A nanobody against a ToxN/AbiQ family toxin

The surface this nanobody covers is a largely helical stretch of a ToxN/AbiQ family toxin, from a type III toxin-antitoxin system of Lactococcus lactis. It offers exposed phenylalanines, a cluster of acidic side chains and several lysines. Every structure and outcome described here is a computational prediction, and none has been measured.

The target sequence: MDLYQAKDDYLTALKKYDSRVLVNYHGKILRPYYFLKTEIEGQQYAIPFPSPKANVRFNPFTQIYINGKDQKQGRLFLLNMIPFESQAFHKIEFKKIANDIGFKYATLLDEQKDAILKQQNIIQRKALNIYKARYNKNHYKYEMLQKNACDFKGLAQISKQYIQGNNKKNKNHLFSKQKMKVGKTWLLI

The starting nanobody: DVQLVESGGGLVQPGGSLRLSCAASGRTSSIYVRGWFRQAPGKAREFVVAIFRGGNTFDAVSLEGRFTISRDNAKNTVYLQINSLRPEDTAVYYCASLTRGYFSNRVRPSHFDYWGQGTLVTVSS

The predicted pose of the binder on its target:
């Protein structure tokens, strides 16, 4: 299991459709995502970490503490999950983070990864429950979810269009070069 | 309160491969980092590779990726796979663990709390 960062052009495309899509941070530290292995209606999703400075009250229905109830270890924001596609994300590489930012942040990410691994089933169940509730008019949280949760189904269609656009671009070039952003650095893959 | 036991050392020909094992016992749930060091005759103990609890790894750049760490959590064991062995890889290989703490920019023996006895790897024709 690895943590990921969304490409800025992907987030831009999604956010044009749904303003609830979160953007990347400014500077060296970028927003991590946890990628769900289990599909929801044929689509994989990635769940964002909040901003380190987020002053949002904990909600056990829509949020999951990454490691116990320690707010310093962070949370997962289920309402803002977005479609996961490998072409739309960069894998966060531990060695690169340790060298470019520092071991303190790199070890925090490793601890968060370990804590997430221990609760993957709970995260997958809650993500599915939020997805189902988002479109169920009879759910007691329906009105709150309608206002605050991303349109997961609509975003999945935008994601497919983004991938189709990338595939056409790659097919039209003689050499295909892929880059991954870690902080300000791009890596050739 | 953690005990480490290495195994798998021996005599190997240049270009060969070897897999070292390090079994941990005691309070293993508290271990945050497991790693390998080596000490050639007359030289200082040097860092080889480490694995963190979350599964991330970090290796010494000078070893050109020839050293790979892996783990079996059910057996509380880490492995060191050594490929394309060279005579200069001849050393005593040590397993080490860190229960909790932070690294500076460089990995050093003083960062680690517990050590195994070492296992000798000799690379010779």
């Amino acid at each position: 299991m690895d943590l990921y960062q969304a490409k800025d052009d992907y987030l831009t495309a999604l956010k044009k459709y749904d303003s609830r899509v979160l953007v990347n941070y400014h500077g060296k530290i970028l927003r991590p995502y946890y990628f769900l292995k289990t599909e929801i209606e044929g689509q994989q999703y990635a769940i964002p970490f909040p901003s380190p400075k987020a002053n949002v009250r904990f909600n056990p229905f829509t949020q999951i503490y990454i490691n116990g109830k320690d707010q310093k270890q962070g949370r997962l924001f289920l309402l803002n999950m977005i479609p996961f596609e490998s072409q739309a994300f960069h894998k966060i590489e531990f060695k690169k983070i340790a060298n470019d930012i520092g071991f303190k942040y790199a070890t925090l990410l490793d601890e968060q990864k370990d804590a997430i691994l221990k609760q993957q089933n709970i995260i997958q169940r809650k993500a599915l429950n939020i997805y189902k509730a988002r479109y169920n008019k009879n759910h007691y949280k329906y009105e709150m979810l309608q206002k605050n949760a991303c349109d997961f189904k609509g975003l999945a269609q935008i994601s497919k269009q983004y991938i189709q656009g990338n595939n056409k671009k790659n097919k039209n070039h003689l050499f295909s070069k892929q880059k991954m952003k870690v902080g300000k650095t791009w890596l050739l893959i | 309160d953690v005990q480490l036991v290495e195994s798998g050392g021996g005599l190997v020909q240049p270009g060969g491969s070897l897999r070292l094992s390090c079994a941990a016992s005691g309070r293993t749930s508290s271990i945050y980092v497991r790693g390998w060091f080596r000490q050639a005759p007359g030289k200082a103990r040097e860092f080889v590779v480490a694995i963190f609890r979350g599964g991330n790894t970090f290796d010494a750049v000078s070893l050109e990726g020839r050293f790979t760490i892996s783990r079996d959590n059910a057996k509380n064991t880490v492995y060191l796979q050594i490929n394309s062995l060279r005579p200069e890889d001849t050393a005593v290989y040590y397993c080490a663990s860190l229960t909790r703490g932070y690294f500076s920019n460089r990995v050093r023996p003083s960062h680690f709390d517990y050590w195994g006895q070492g296992t000798l790897v000799t690379v010779s024709s």

Residues are numbered sequentially along each chain, not by an antibody scheme. At the start, CDR2 makes most of the contacts. The binder's F52 lies against the target's F94, T107 and D110, while its G54 and N56 hydrogen-bond to D110 and its R53 rests on D114. The binder's F58 covers the target's K95 and F103, and its D59 forms a salt bridge with K95. From the other loops, Y32 meets the target's T107, D110 and E111, and R100 pairs with E111. Both chains have a phenylalanine at position 103, and the two touch. All mutations are in the binder, and each mutant is built on the baseline, the best design up to that point.

Y32R, in CDR1, is predicted to make the binder far more potent than the starting design. The tyrosine lay across the target's T107 and E111, with hydrogen bonds to D110 and the T107 backbone. Arginine trades these for a salt bridge with E111, which suggests that this acidic patch suits a positive charge better than an aromatic ring. The neighbors also resettle: the binder's V33 reaches the target's F103, and its F58 moves from K95 to A98 and N99. This mutant becomes the baseline.

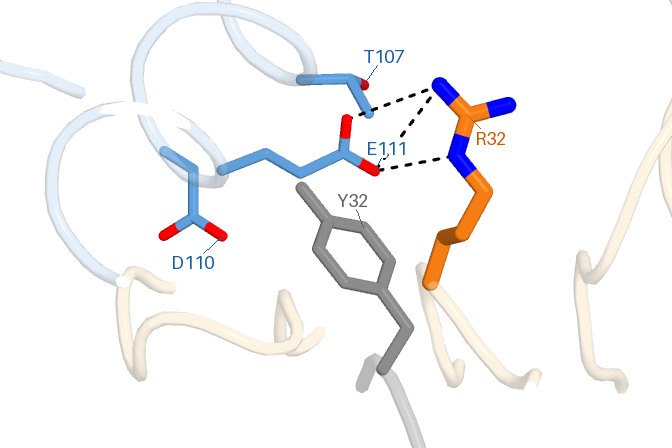
Y32R beside the target's T107, D110 and E111, with the old side chain in gray, the new one in orange and target residues in blue. In every panel, a dashed line is a polar contact in that particular model; the discussion ignores those that don't recur across predictions.

The modeled complex suggests that R53K, N56I and N105K together loosen binding. In the baseline, R53 makes a salt bridge with the target's D114, whereas lysine merely rests against it. Isoleucine at 56 still touches the target's F94 but loses the hydrogen bonds to D110. In CDR3, N105 sat against the target's G102 and bonded backbone to backbone with F103, which its replacement only grazes. Any of these lost polar contacts could be responsible, and none of the mutations is kept.

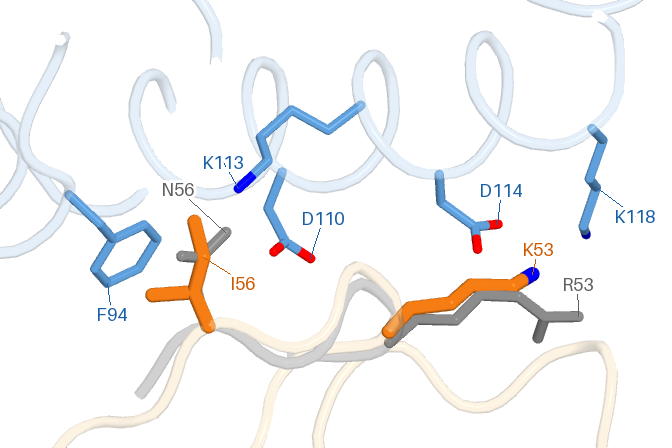
N56I and R53K with the target's F94, D110, K113, D114 and K118.

For G54H with D59N, predicted binding deteriorates sharply against the baseline. The mutant cannot be placed reliably on the target, so only the old contacts can guide us. G54 brings its backbone close enough to hydrogen-bond to the target's D110, where a histidine ring may not fit. D59N removes the charge that paired with the target's K95. Either could be the cause, and the baseline stands.

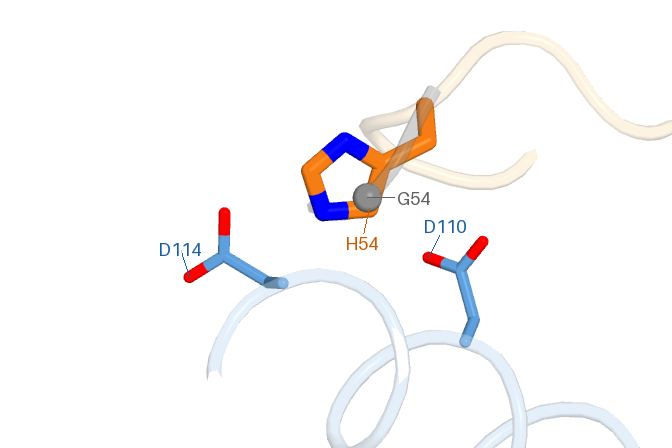
G54H near the target's D110 and D114.

The mutant carrying R32Y and F112Y comes out with a predicted loss of affinity. The restored tyrosine returns to the target's T107 and gives up the salt bridge with E111, and the contacts that V33 and F58 had gained disappear too. In CDR3, F112 only brushed the target's F103, and Y112 finds no lasting contact. Since the first mutant tested position 32 alone, the reversion is the likelier cause, and the arginine stays.

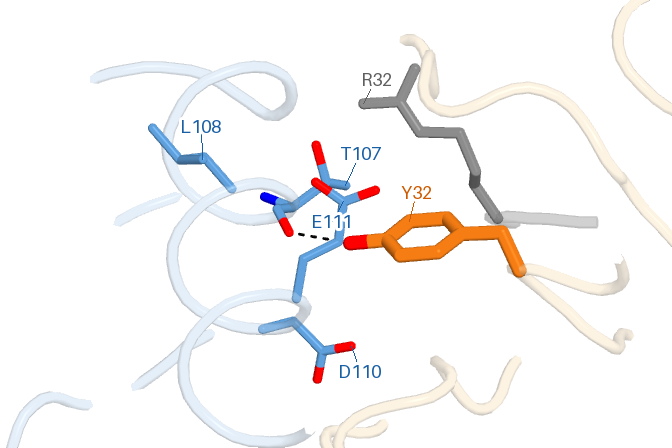
R32Y with the target's T107, L108, D110 and E111.

F52H is expected to leave the binder far less potent than the baseline. F52 sits in the middle of the site, against the target's F94, F103, T107 and D110, and with histidine there the model finds no convincing arrangement of the complex. A smaller, more polar ring is probably a poor partner for the two target phenylalanines. As a lone mutation, this points directly to the importance of position 52, and F52 is retained.

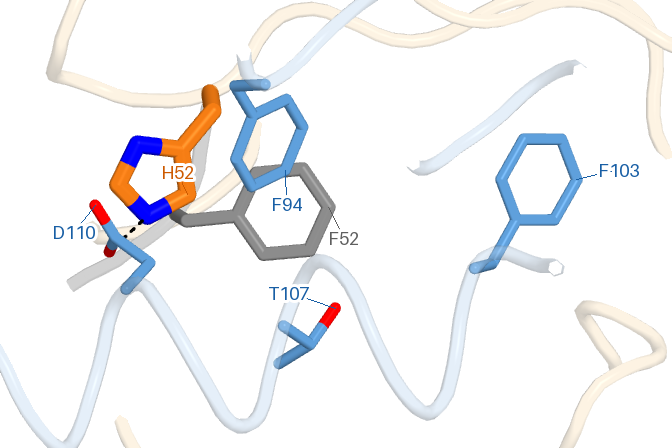
F52H among the target's F94, F103, T107 and D110.

The model suggests that G55N, N56I and F58L, all in CDR2, greatly loosen binding. No trustworthy complex emerges. In the baseline, G55 skims the target's D110, N56 hydrogen-bonds to it, and F58 covers A98, N99 and F103. Isoleucine cannot make the side-chain hydrogen bond of N56, and replacing a glycine may strain the turn, but the three effects cannot be separated. The baseline is unchanged.

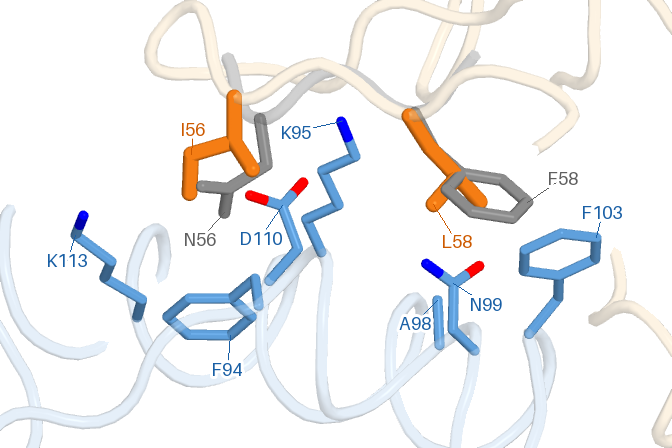
F58L and N56I with the target's F94, K95, A98, N99, F103, D110 and K113.

With R32E, G54N and V107M, predicted binding falls far below the baseline. Again the binder has no dependable placement. R32E puts a negative charge where arginine paired with the target's E111, so repulsion is a natural suspect. But G54N also adds bulk beside the target's D110, and V107M lengthens a CDR3 side chain that already touches the target's F103. All three are dropped.

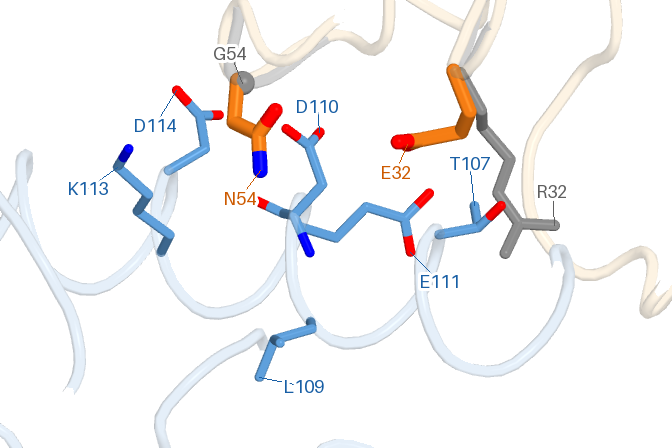
G54N and R32E, laid onto the earlier design's pose, near the target's T107, D110, E111, K113 and D114.

The combination of F52L, F58I and F103S gives about the same predicted affinity as the baseline. Leucine at 52 keeps the target's T107 and D110 but no longer reaches F94 or F103, and isoleucine at 58 holds on to A98 and F103. The binder's own F103, which in this baseline leans on the target's K104, becomes a serine that hardly meets it. Set beside F52H, this suggests that nonpolar character at 52 matters more than a ring, although the other mutations could be masking a cost. With no gain, the baseline stays.

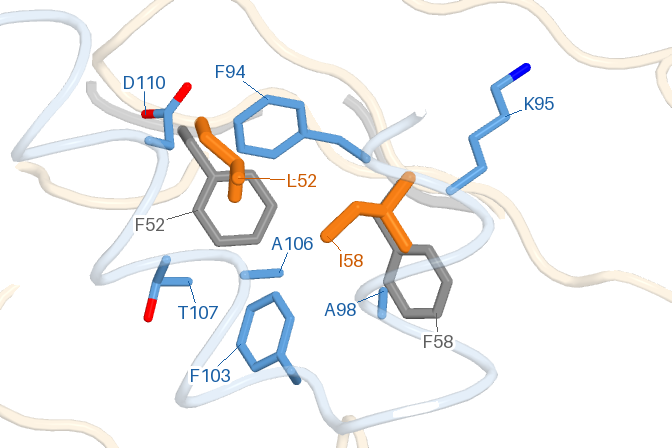
F52L and F58I with the target's F94, K95, A98, F103, T107 and D110.

G54A with F103S is predicted to render the binder far more potent than the baseline. Alanine keeps the backbone hydrogen bond to the target's D110, and its methyl group nestles among D110, K113 and D114. Next to it, the binder's R53 now lies against D114, while S103 again makes only glancing contact with the target's K104. The new contacts favor G54A as the explanation, though it is not tested alone. There seems to be room for a methyl group here, but perhaps not for histidine or asparagine. Both mutations enter the baseline.

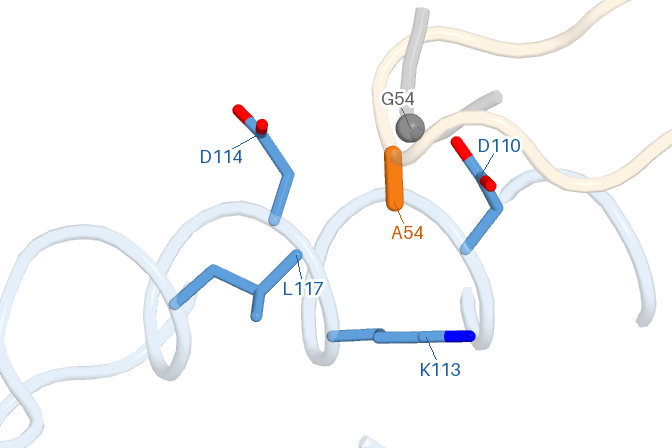
G54A with the target's D110, K113, D114 and L117.

In the modeled complex, Y102A and N105L together loosen binding. The binder's Y102 rested on the target's F103, which alanine is too short to reach. Leucine at 105 preserves the backbone hydrogen bond with F103 but loses the contact with the target's G102, and the binder's F58 slips off F103 as well. Thinner coverage of that exposed ring is a plausible reason for the loss, and neither mutation is carried forward.

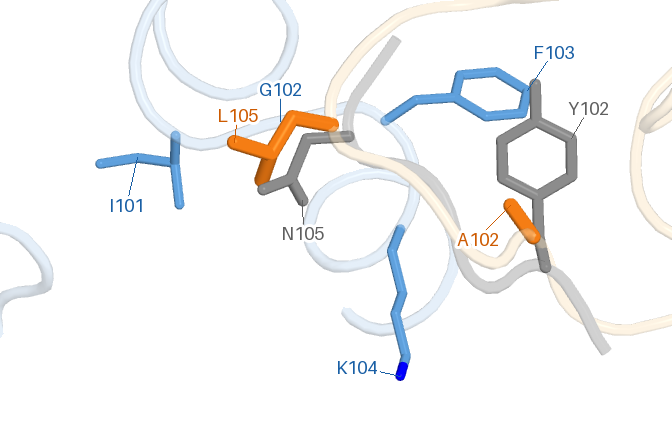
N105L and Y102A with the target's I101, G102, F103 and K104.

For N56D, F58L and H111E, predicted binding improves on the baseline. Aspartate at 56 stays against the target's F94 and trades the hydrogen bond to D110 for a salt bridge with K113, which may offset the nearness of D110's negative charge. Leucine at 58 keeps the target's A98 and F103 and exchanges N99 for K95, so F58L is unlikely to have sunk the earlier CDR2 triple mutant by itself. The binder's Y102 now leans on the target's K104. Position 111 has no steady contact before or after, so the contacts cannot explain any part it plays. The three share the credit and form the new baseline.

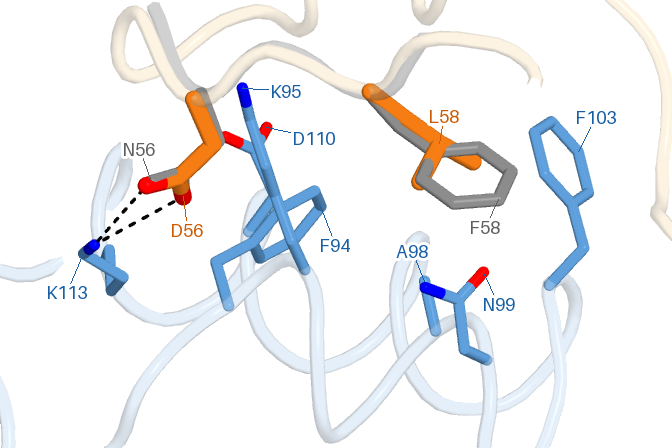
F58L and N56D with the target's F94, K95, A98, N99, F103, D110 and K113.

The D56G and Y102H mutant shows a predicted loss of affinity. Glycine gives up the salt bridge with the target's K113 and scarcely reaches F94 or D110, and the binder's R53 also loses its salt bridge with D114. Histidine at 102 meets the target's K104 as tyrosine did, and the binder's L98 picks up the target's F103. The lost contacts point toward position 56, without proving it. The baseline holds.

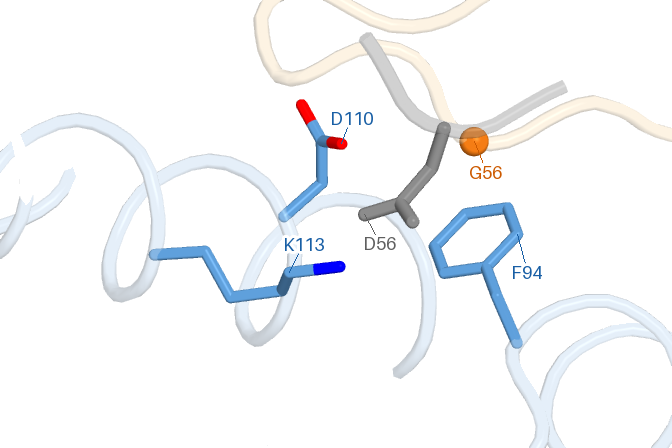
D56G with the target's F94, D110 and K113.

R53Y, D59Y and Y102N are expected to make the binder much less potent, and the model cannot settle on a complex. The first two remove the charges that paired with the target's D114 and K95, and the third takes away the ring that lay on K104. Losing charge pairs at both ends of the site could well be enough, but no single mutation can be blamed. None is kept.

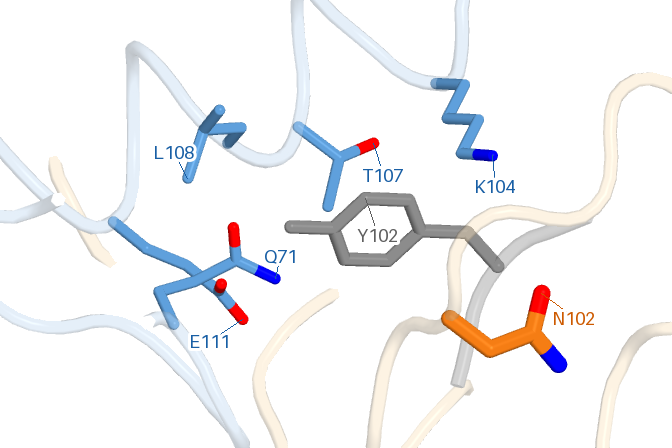
Y102N, laid onto the earlier design's pose, near the target's Q71, K104, T107, L108 and E111.

The model suggests that V33M, F52E and R106K loosen binding drastically, again with no credible placement. F52E would put a carboxylate between the target's phenylalanines and beside D110, which makes it the leading suspect given F52H. V33M may also crowd the target's F103, which R106 only brushed. The baseline remains.

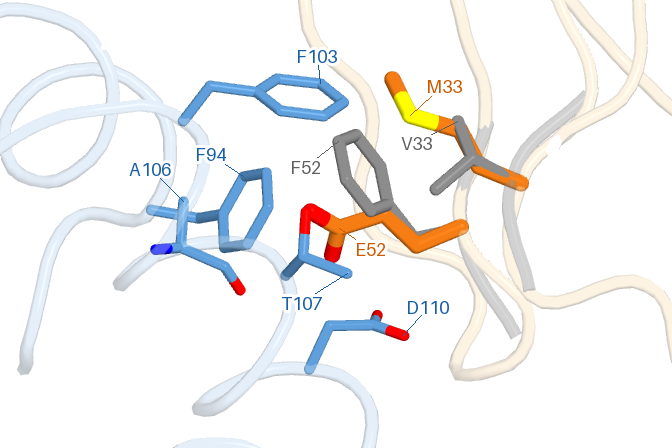
F52E and V33M, laid onto the earlier design's pose, with the target's F94, F103, A106, T107 and D110.

With R32N, predicted binding deteriorates relative to the baseline. Here R32 lies along the target's K69 as well as pairing with E111. Asparagine is short and neutral and just grazes both, and the binder's V33 loses the target's F103. As with tyrosine, the missing salt bridge is the likely cost, and R32 stays.

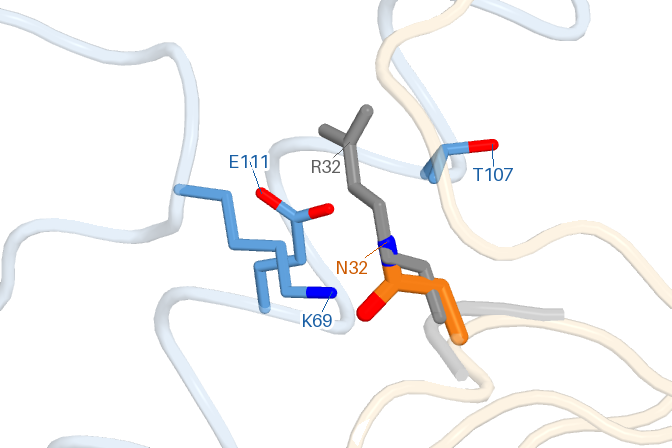
R32N with the target's K69, T107 and E111.

R53E brings a large predicted loss of affinity. The backbone hydrogen bond to the target's D110 survives, but the salt bridge with D114 becomes a meeting of two negative charges. The binder's D56 also loses its packing against D110, and its Y102 leaves K104. Arginine did sit near the target's positive K118, yet reversing the charge does not help, so D114 appears to be the partner that counts. The mutation is discarded.

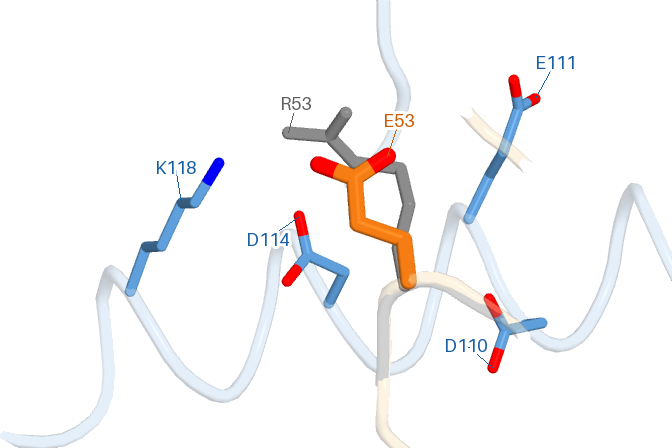
R53E with the target's D110, E111, D114 and K118.

The best design overall is the baseline established by the eleventh mutant, carrying Y32R, G54A, N56D, F58L, F103S and H111E. Its interface is modeled with confidence, and it is predicted to bind far better than the start.

Its sequence: DVQLVESGGGLVQPGGSLRLSCAASGRTSSIRVRGWFRQAPGKAREFVVAIFRAGDTLDAVSLEGRFTISRDNAKNTVYLQINSLRPEDTAVYYCASLTRGYSSNRVRPSEFDYWGQGTLVTVSS

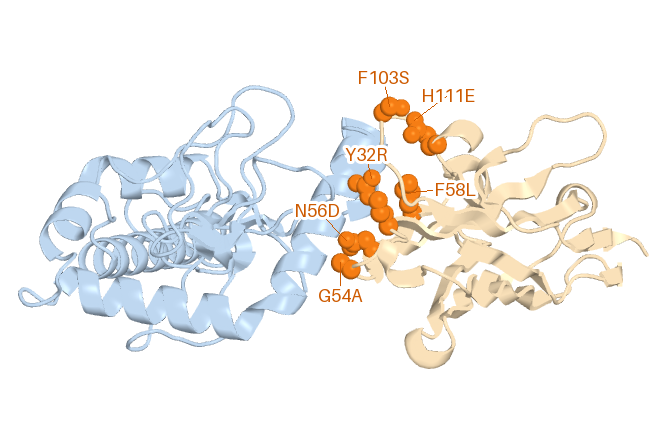
The whole final complex, with the target in pale blue, the binder in pale orange and the side chains that differ from the start as orange spheres.

The predictions favor a binder that covers this target's exposed rings and matches the charges around them. The clearest preferences, from single mutations, are arginine at 32 for the target's E111, arginine at 53 for D114, and a hydrophobic side chain at 52, where phenylalanine spans F94 and F103 and leucine may be tolerated. Evidence from combined mutations supports alanine at 54, with its backbone bonded to the target's D110, aspartates at 56 and 59 facing K113 and K95, and a nonpolar residue such as leucine at 58. The binder's V33, Y102, N105 and V107 complete the contact around the target's F103 and K104, while its own position 103 needs no ring. The models argue against polar or charged side chains at 52, an acid at 53 and loss of the positive charge at 32, and more tentatively against bulk at 54, loss of the acid at 59, and isoleucine or glycine at 56.